Designing a minibinder against a YdhG-like protein

The target is a YdhG-like domain-containing protein from Salisediminibacterium halotolerans, possibly a single domain of it. Its site is a stretch of strands and the loops around them, faced by a helical minibinder of 93 residues.

Target sequence: MIEFYEYLQHIDNEHHREKVADILQWLKAEYPQLDAQMKWNTPMFTDSGSFIIGLSTAKGHISIALEQDVIAQFEEAIEQAGYSQTERMFRIRWGEDVDYDLLKKIVDEAIEKKQGQTTFWQ

Starting binder: NEEEIINEAFERLLEILRKRFSELKNEKSKILDDFIRSYLRRYVENGGPPKNFFSSELLSKLADYLKEKGIDYKDFLWFFYIQADKVLDELLN

Predicted complex (target, then binder):
């Protein structure tokens, strides 16, 4: 978590900071094979240089950023979890629980889709 | 009102984009302006992030413009969507 320390310190609300830290720590623990880094002032996880998942925050929510085909594949599951979404992200409001079962399915699929790829974007 | 929100978001996003992509500094571009305003208007009219937006024509013009400036199209779109989400969430809430 040292790589995200400064990012987390800029989140003033303690509840928001803890929620973000929990997600980032969960990702590191579940996916030790992914490279955790800061890119464009944003926490990101890559697999052999290829983008898997990113996280950003806004006033009312956390945004989980993903490749477009991953978002499209999980469109219904994301909706069922109660999260709004765009082509490239879904949003978890600060008062909402993080659905880690869904997140695991999403990240597992993102990794599988990127097998053999060495470019950052698909 | 919606137009005031769109105009404020546009100014904030353009400044953010110019700070991130030095190739856009001091640049006046109808293509870039049309892209940003079209996205913002659709976001506000939809009451949230749009799932599908833009004709292939608008995206093609943006891609050509960014290529000419030496900006990676996917880097730009990813950064733009993240920043648009932040700016609009602040202005709408």
């Amino acid at each position: 978590m040292i790589e995200f320390y400064e990012y987390l310190q800029h989140i003033d609300n303690e509840h928001h900071r803890e929620k973000v830290a929990d997600i980032l720590q969960w990702l590191k623990a579940e996916y030790p094979q992914l490279d955790a880094q800061m890119k464009w002032n944003t926490p990101m996880f890559t697999d052999s240089g290829s983008f898997i998942i990113g996280l950003s925050t806004a006033k009312g929510h956390i945004s989980i950023a993903l490749e477009q085909d991953v978002i499209a594949q999980f469109e219904e599951a994301i909706e069922q979890a109660g999260y709004s979404q765009t082509e490239r992200m879904f949003r978890i409001r600060w008062g909402e629980d993080v659905d880690y079962d869904l997140l695991k399915k999403i990240v597992d699929e993102a990794i599988e889709k990127k097998q053999g790829q060495t470019t950052f974007w698909q | 009102n919606e137009e005031e929100i769109i105009n404020e978001a546009f100014e904030r996003l353009l400044e953010i984009l110019r700070k991130r992509f030095s190739e856009l500094k001091n640049e006046k571009s109808k293509i870039l302006d049309d892209f940003i305003r079209s996205y913002l208007r659709r976001y506000v009219e939809n009451g949230g992030p749009p799932k599908n937006f833009f004709s292939s024509e608008l995206l093609s013009k943006l891609a050509d413009y960014l290529k000419e400036k030496g900006i990676d199209y996917k880097d730009f779109l990813w950064f733009f969507y993240i920043q648009a989400d932040k700016v609009l969430d602040e202005l709408l809430n």

All structures and outcomes here are computed by a structure prediction model, not measured, and real binding may differ. Each trial edits the template, meaning the best design so far, and is compared with it. Edited residues always belong to the binder.

What happens when Trp78 goes to Pro? This tryptophan, in the binder's fourth helix, rests against the target's Trp40, Thr42, Met44 and Trp121.

Prediction: Binding is much weaker, and the model cannot place the binder with confidence. Proline probably disrupts the helix while removing a large nonpolar surface.

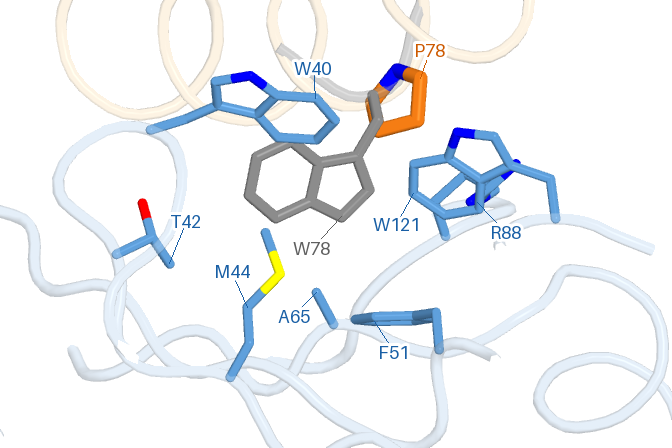
Trp78 to Pro, overlaid on the earlier pose near target Trp40, Met44 and Trp121, with the old side chain gray, the new one orange and target residues blue. Throughout, dashed lines are the polar contacts of just the one model drawn; the text follows the consensus of the predictions, so the two can differ.

What about Asp89 to Gln? Late in the same helix, this aspartate lies against the target's Ala58 and His61 and hydrogen bonds to the backbone of Lys59 and Gly60.

Prediction: The variant is far less likely to bind, by the model, and has no reliable placement. A longer, neutral side chain may be a poor partner for those backbone NH groups.

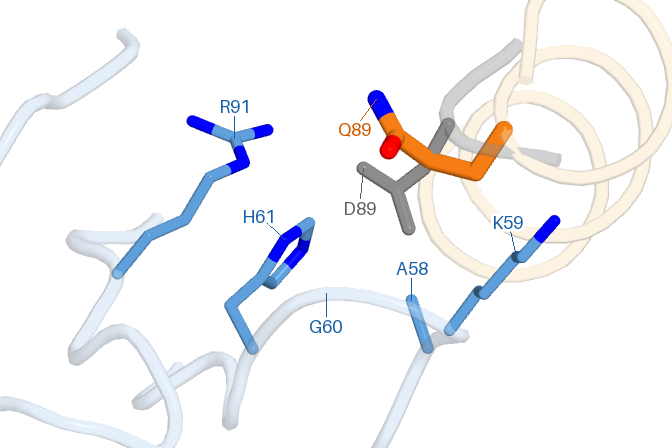
Asp89 to Gln beside target Ala58, Lys59, Gly60 and His61.

How do Asn52 to Asp and Asp89 to Asn fare together? The binder's loop residue Asn52 only grazes target Glu87, while Asp89 holds the target's Lys59 and Gly60 backbone.

Prediction: Affinity falls sharply, with no dependable pose. Losing the charge at 89 or adding one near target Glu87 could each be responsible.

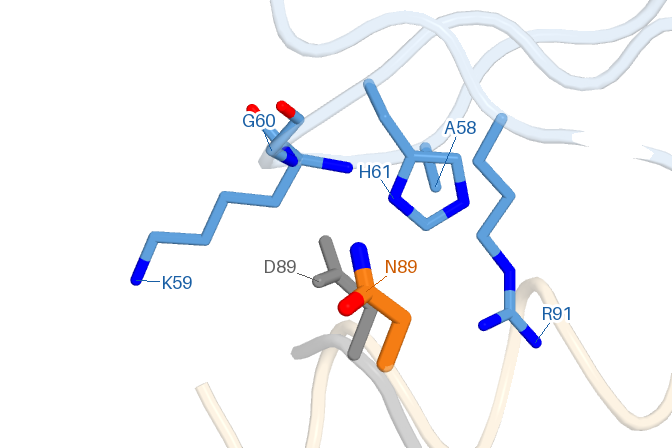
Asp89 to Asn with target residues Ala58 to His61.

What does Lys86 to Arg do? This fourth-helix lysine leans on the target's Thr57 and Ala58.

Prediction: Binding is weaker. The arginine still meets Ala58 and adds a hydrogen bond to the Thr57 backbone, so the contacts do not explain the decline.

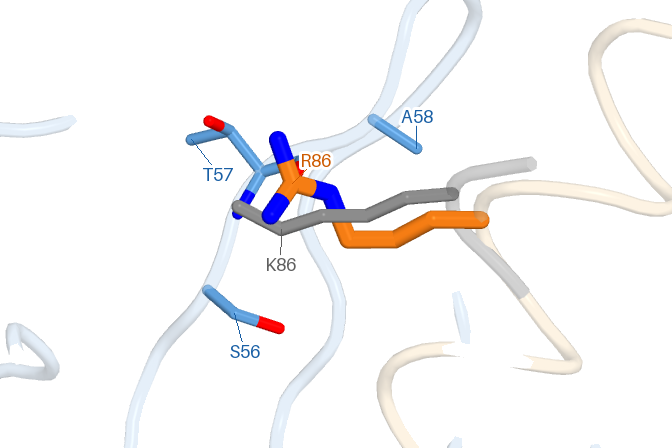
Lys86 to Arg next to target Ser56, Thr57 and Ala58.

What comes of Asp72 to Gly with Asn93 to Phe? Both sit in binder loops, Asp72 brushing target Trp121 and Asn93 brushing target Lys59.

Prediction: Affinity falls, and the binder's position becomes uncertain. Such faint contacts say little about why, and neither edit is tested alone.

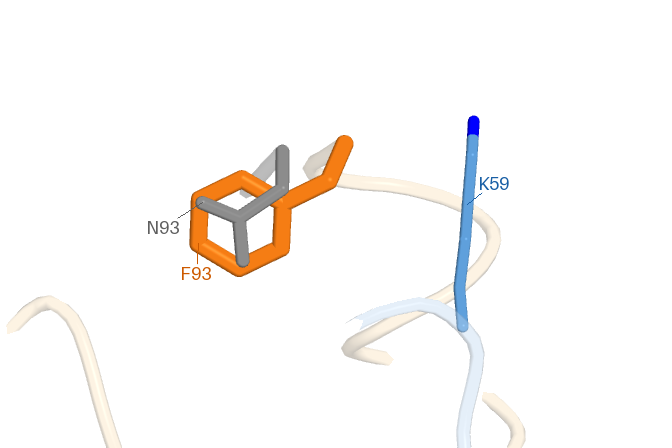
Asn93 to Phe near target Lys59.

How does the model treat Ile82 to Val? The isoleucine, midway along the fourth helix, sits against the target's Ser56 and Met89.

Prediction: This design is less likely to bind. Valine, one carbon smaller, scarcely reaches either residue, which probably loosens the packing in this template.

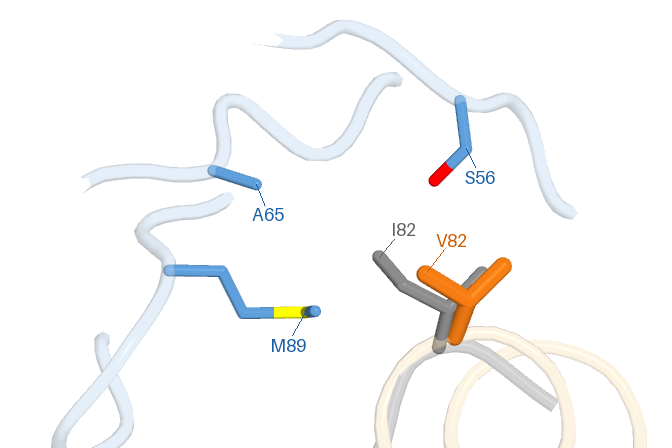
Ile82 to Val among target Ser56, Ala65 and Met89.

What follows from Asp89 to Glu? The aspartate touches target Ala58 and His61 and bonds to the backbone of both Lys59 and Gly60.

Prediction: Binding is weaker. Glutamate keeps Ala58, His61 and the Gly60 bond but loses the Lys59 bond, and binder Tyr43 loses its hydrogen bond to target Arg91. The charge is retained, so the extra length seems to spoil the fit.

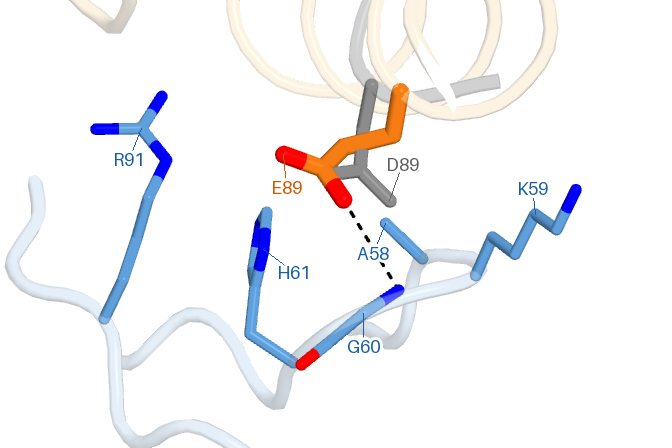
Asp89 to Glu alongside target Lys59, Gly60 and His61.

What is the effect of Trp78 to Phe? The tryptophan's ring contacts the target's Trp40, Thr42, Met44 and Trp121.

Prediction: Affinity rises greatly, and this becomes the template. Phenylalanine gives up Thr42, keeps the others and reaches the target's Phe51 and Ala65. The smaller, wholly nonpolar ring probably settles better into this hydrophobic pocket. Binder Lys86 also trades its contact with target Ala58 for a hydrogen bond to the Thr57 backbone.

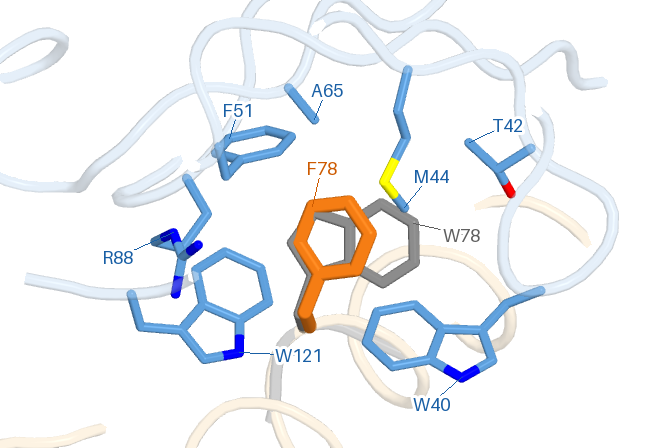
Trp78 to Phe amid target Trp40, Met44, Phe51, Ala65 and Trp121.

What if Asp75 to Asn accompanies Lys86 to Trp? In the fourth helix, Asp75 touches target Trp40 and hydrogen bonds to Trp121, while Lys86 bonds to the target's Thr57 backbone.

Prediction: Binding is much weaker, and the model settles on no clear arrangement. Asparagine may accept a hydrogen bond less well, and a bulky tryptophan may not fit at 86, but their effects cannot be separated.

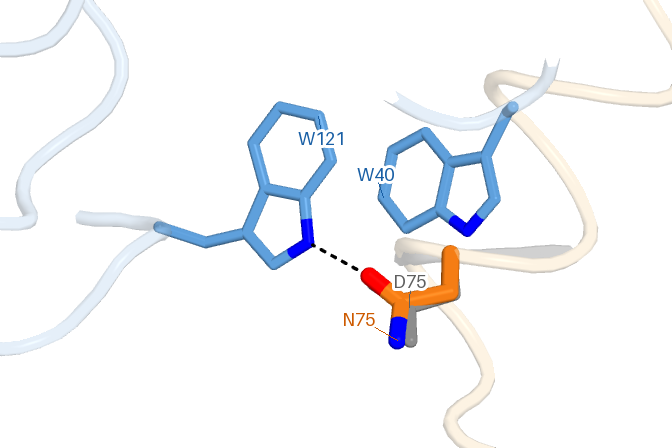
Asp75 to Asn by target Trp40 and Trp121.

Where does Lys74 to Thr lead? This lysine, early in the fourth helix, lies along target Trp121 and hydrogen bonds to the backbone of Gln122.

Prediction: The binder is far less likely to bind, by the model, and lacks a trustworthy pose. Threonine is probably too short to cover the ring and reach the backbone beyond.

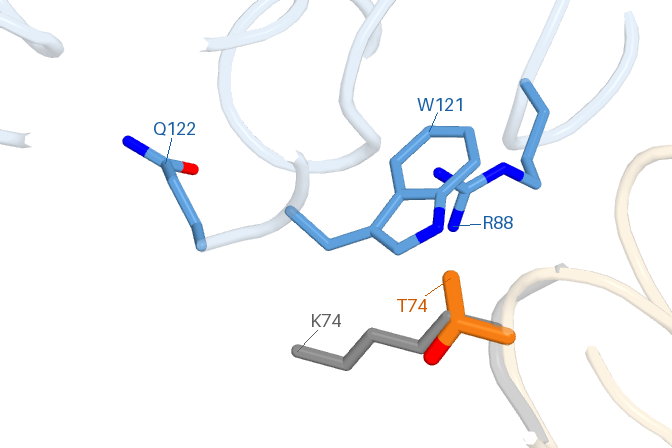
Lys74 to Thr near target Arg88, Trp121 and Gln122.

What does Ile82 to Val do with Phe78 in place? In this template the isoleucine only skims the target's Thr42, Ser56 and Met89.

Prediction: Affinity is essentially unchanged, and the template stays. Valine still skims Ser56 and Met89. Unlike before, the isoleucine seems to have little packing to lose, a reminder that an edit's effect depends on its surroundings.

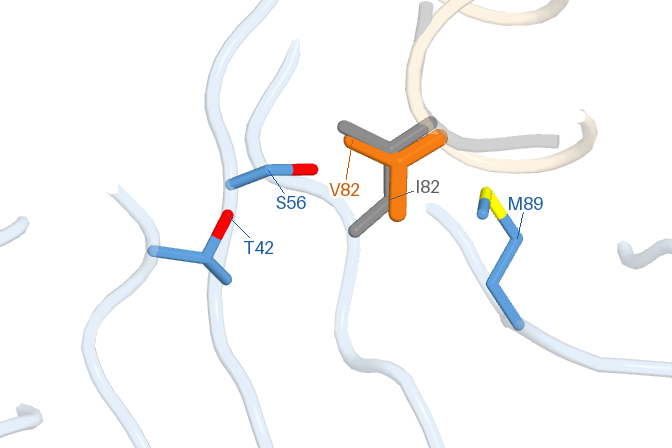
Ile82 to Val with target Thr42, Ser56 and Met89.

How does Asp89 to Trp turn out? The aspartate still sits against target Ala58 and His61, bonded to the Lys59 and Gly60 backbone.

Prediction: Affinity falls steeply. Tryptophan rests on the target's His61 and Arg91 but makes neither backbone bond. Binder Ile82 gains packing with target Met89, yet binder Asp85 loses its hydrogen bonds to His61 and Ser63, and binder Phe53 its bond to Glu87. The bulky ring appears to disturb the neighbouring polar network.

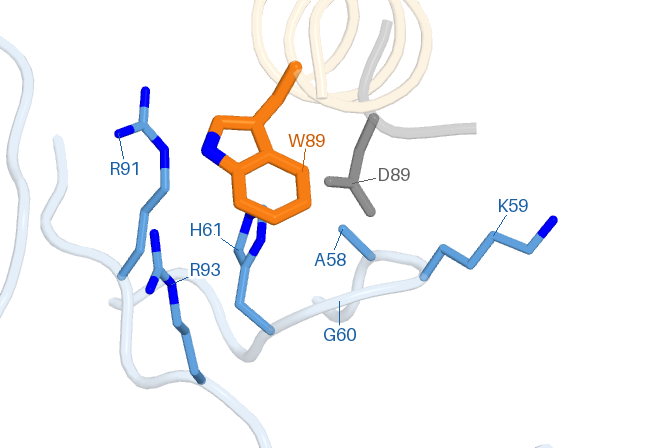
Asp89 to Trp beside target residues Ala58 to His61 and Arg91.

And Lys74 to Asn? The lysine spans the target's Trp121 and the backbone of Gln122.

Prediction: Binding is weaker. Asparagine still touches Trp121 and hydrogen bonds to target Arg88, but misses Gln122. Binder Lys51 gains a salt bridge to target Glu79 and binder Asp89 a contact with Lys59, while binder Asn52 and Phe53 lose backbone bonds to Glu87. As with threonine, lysine's reach or charge seems hard to replace.

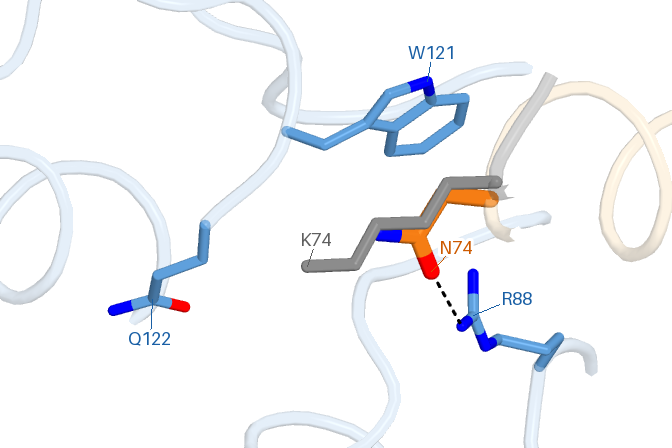
Lys74 to Asn among target Arg88, Trp121 and Gln122.

What results from Phe78 to His? The phenylalanine sits among the target's Trp40, Met44, Phe51, Ala65 and Trp121.

Prediction: Binding is far weaker, with no convincing placement. Histidine is also a flat ring, but its polar nitrogens are probably costly to bury here.

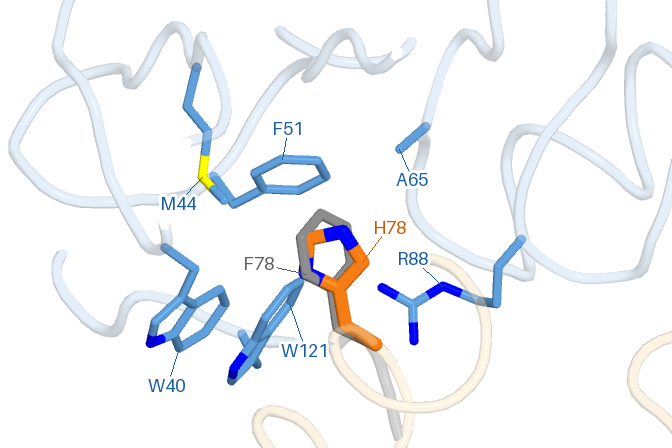
Phe78 to His, overlaid on the earlier pose, with target Trp40, Met44, Phe51 and Trp121.

What about Phe78 to Gly together with Ile82 to Ser? Phe78 occupies the pocket by target Trp40 and Trp121, and Ile82 lightly touches target Thr42, Ser56 and Met89.

Prediction: Affinity falls. The binder shifts, leaving Gly78 just brushing target Trp121 and Ser82 against it. Binder Tyr39 and Asp85 now bond to target Arg88, and binder Lys86 to Thr42, while binder Pro49 leaves Arg91 and the backbone bonds to Glu87 disappear. Removing so much nonpolar bulk probably unseats the helix, though both edits may contribute.

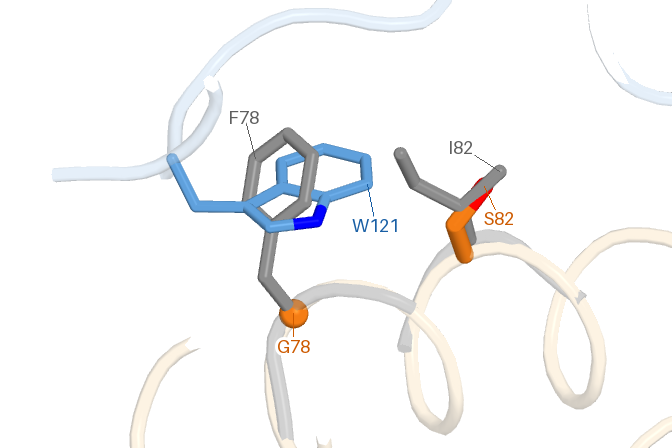
Phe78 to Gly and Ile82 to Ser near target Trp121, with the old binder overlaid on the new pose.

How do Phe53 to Asp and Tyr81 to Phe do as a pair? The binder's Phe53, in a loop, hydrogen bonds through its backbone to target Glu87, and Tyr81, in the fourth helix, lies against target Arg88.

Prediction: Binding is stronger, and both edits enter the template. Phe81 keeps the Arg88 contact, Asp53 has no lasting partner, and binder Asn52 also loses its backbone bond to Glu87. Those bonds appear dispensable, but the contacts do not explain the gain, and neither edit can be credited alone.

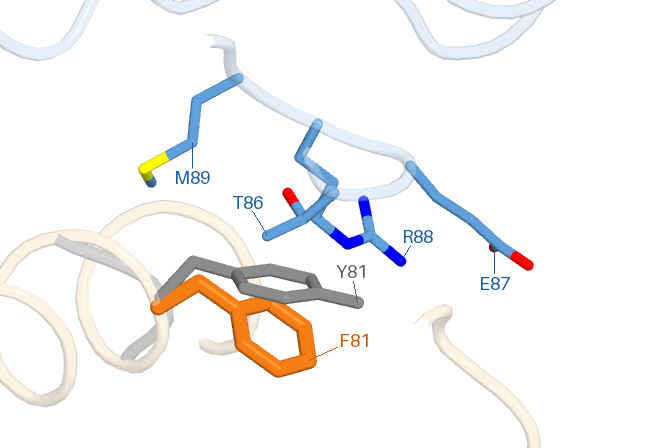
Tyr81 to Phe next to target Thr86, Glu87, Arg88 and Met89.

What does Pro49 to Gln bring? This proline, in the same binder loop, rests on the target's Thr86 and Arg91.

Prediction: Affinity rises, and the edit is carried forward. Glutamine lies against target Ser84 and hydrogen bonds to the Gln85 backbone. Binder Gly48 gains a backbone bond to target Arg91 and binder Pro50 takes over Thr86, although binder Asp85 loses its packing on His61. Replacing the rigid proline may let the loop fit more closely.

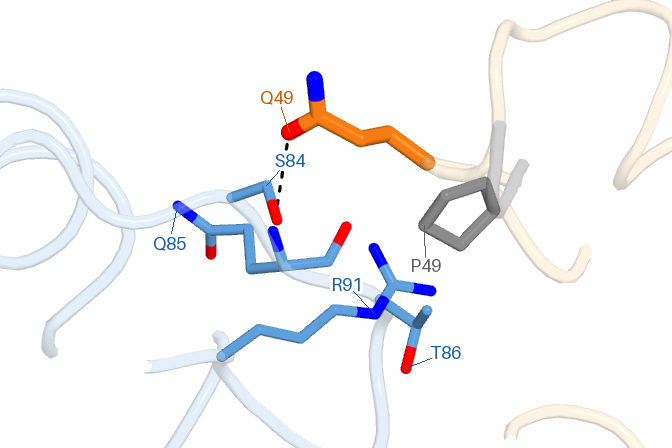
Pro49 to Gln with target Ser84, Gln85, Thr86 and Arg91.

What happens with Glu90 to Tyr? Near the end of the fourth helix, this glutamate hardly touches target Lys59.

Prediction: Binding is about the same, so the edit is not kept. Tyrosine makes equally faint contact, suggesting that this position is peripheral.

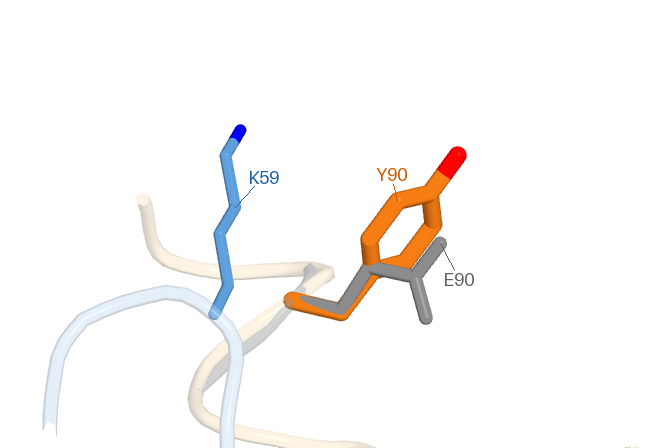
Glu90 to Tyr near target Lys59.

The best design overall carries Pro49 to Gln, Phe53 to Asp, Trp78 to Phe and Tyr81 to Phe. Its predicted binding is much stronger than the starting binder's, and the model is confident in its interface.

Final binder: NEEEIINEAFERLLEILRKRFSELKNEKSKILDDFIRSYLRRYVENGGQPKNDFSSELLSKLADYLKEKGIDYKDFLFFFFIQADKVLDELLN

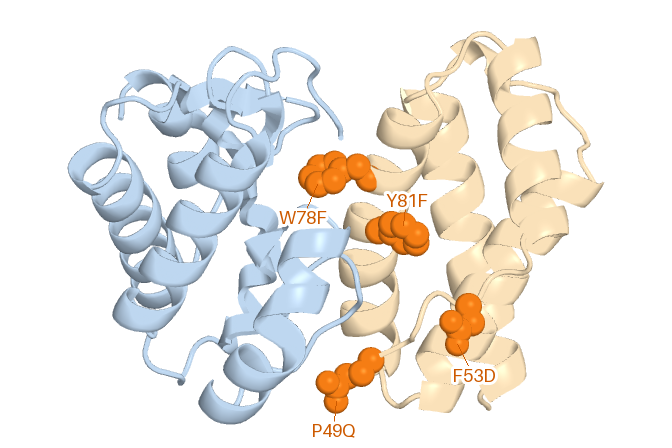
The final complex, with the target pale blue, the binder pale orange and side chains that differ from the start as orange spheres.

For this target, the predictions favor an interface carried mainly by the binder's fourth helix. Position 78 wants a nonpolar ring, with phenylalanine the best tried, in the pocket formed by target Trp40, Met44, Phe51, Ala65 and Trp121. Position 89 wants short, charged aspartate for the target's Lys59 and Gly60 backbone, and position 74 wants lysine's long reach across Trp121 to Gln122. In the binder's loop, glutamine is favored over proline at 49. Asp53 and Phe81 are supported only as a pair.

Binder Asp85 bonds to target His61, Ser63 and Arg91, and binder Asp75 to Trp121; both look worth keeping, though neither is tested alone. Lysine is preferred to arginine at 86, while valine at 82 (with Phe78 present) and tyrosine at 90 are tolerated. The predictions argue against proline or histidine at 78, shrinking 78 and 82 together, short side chains at 74, and longer or uncharged ones at 89.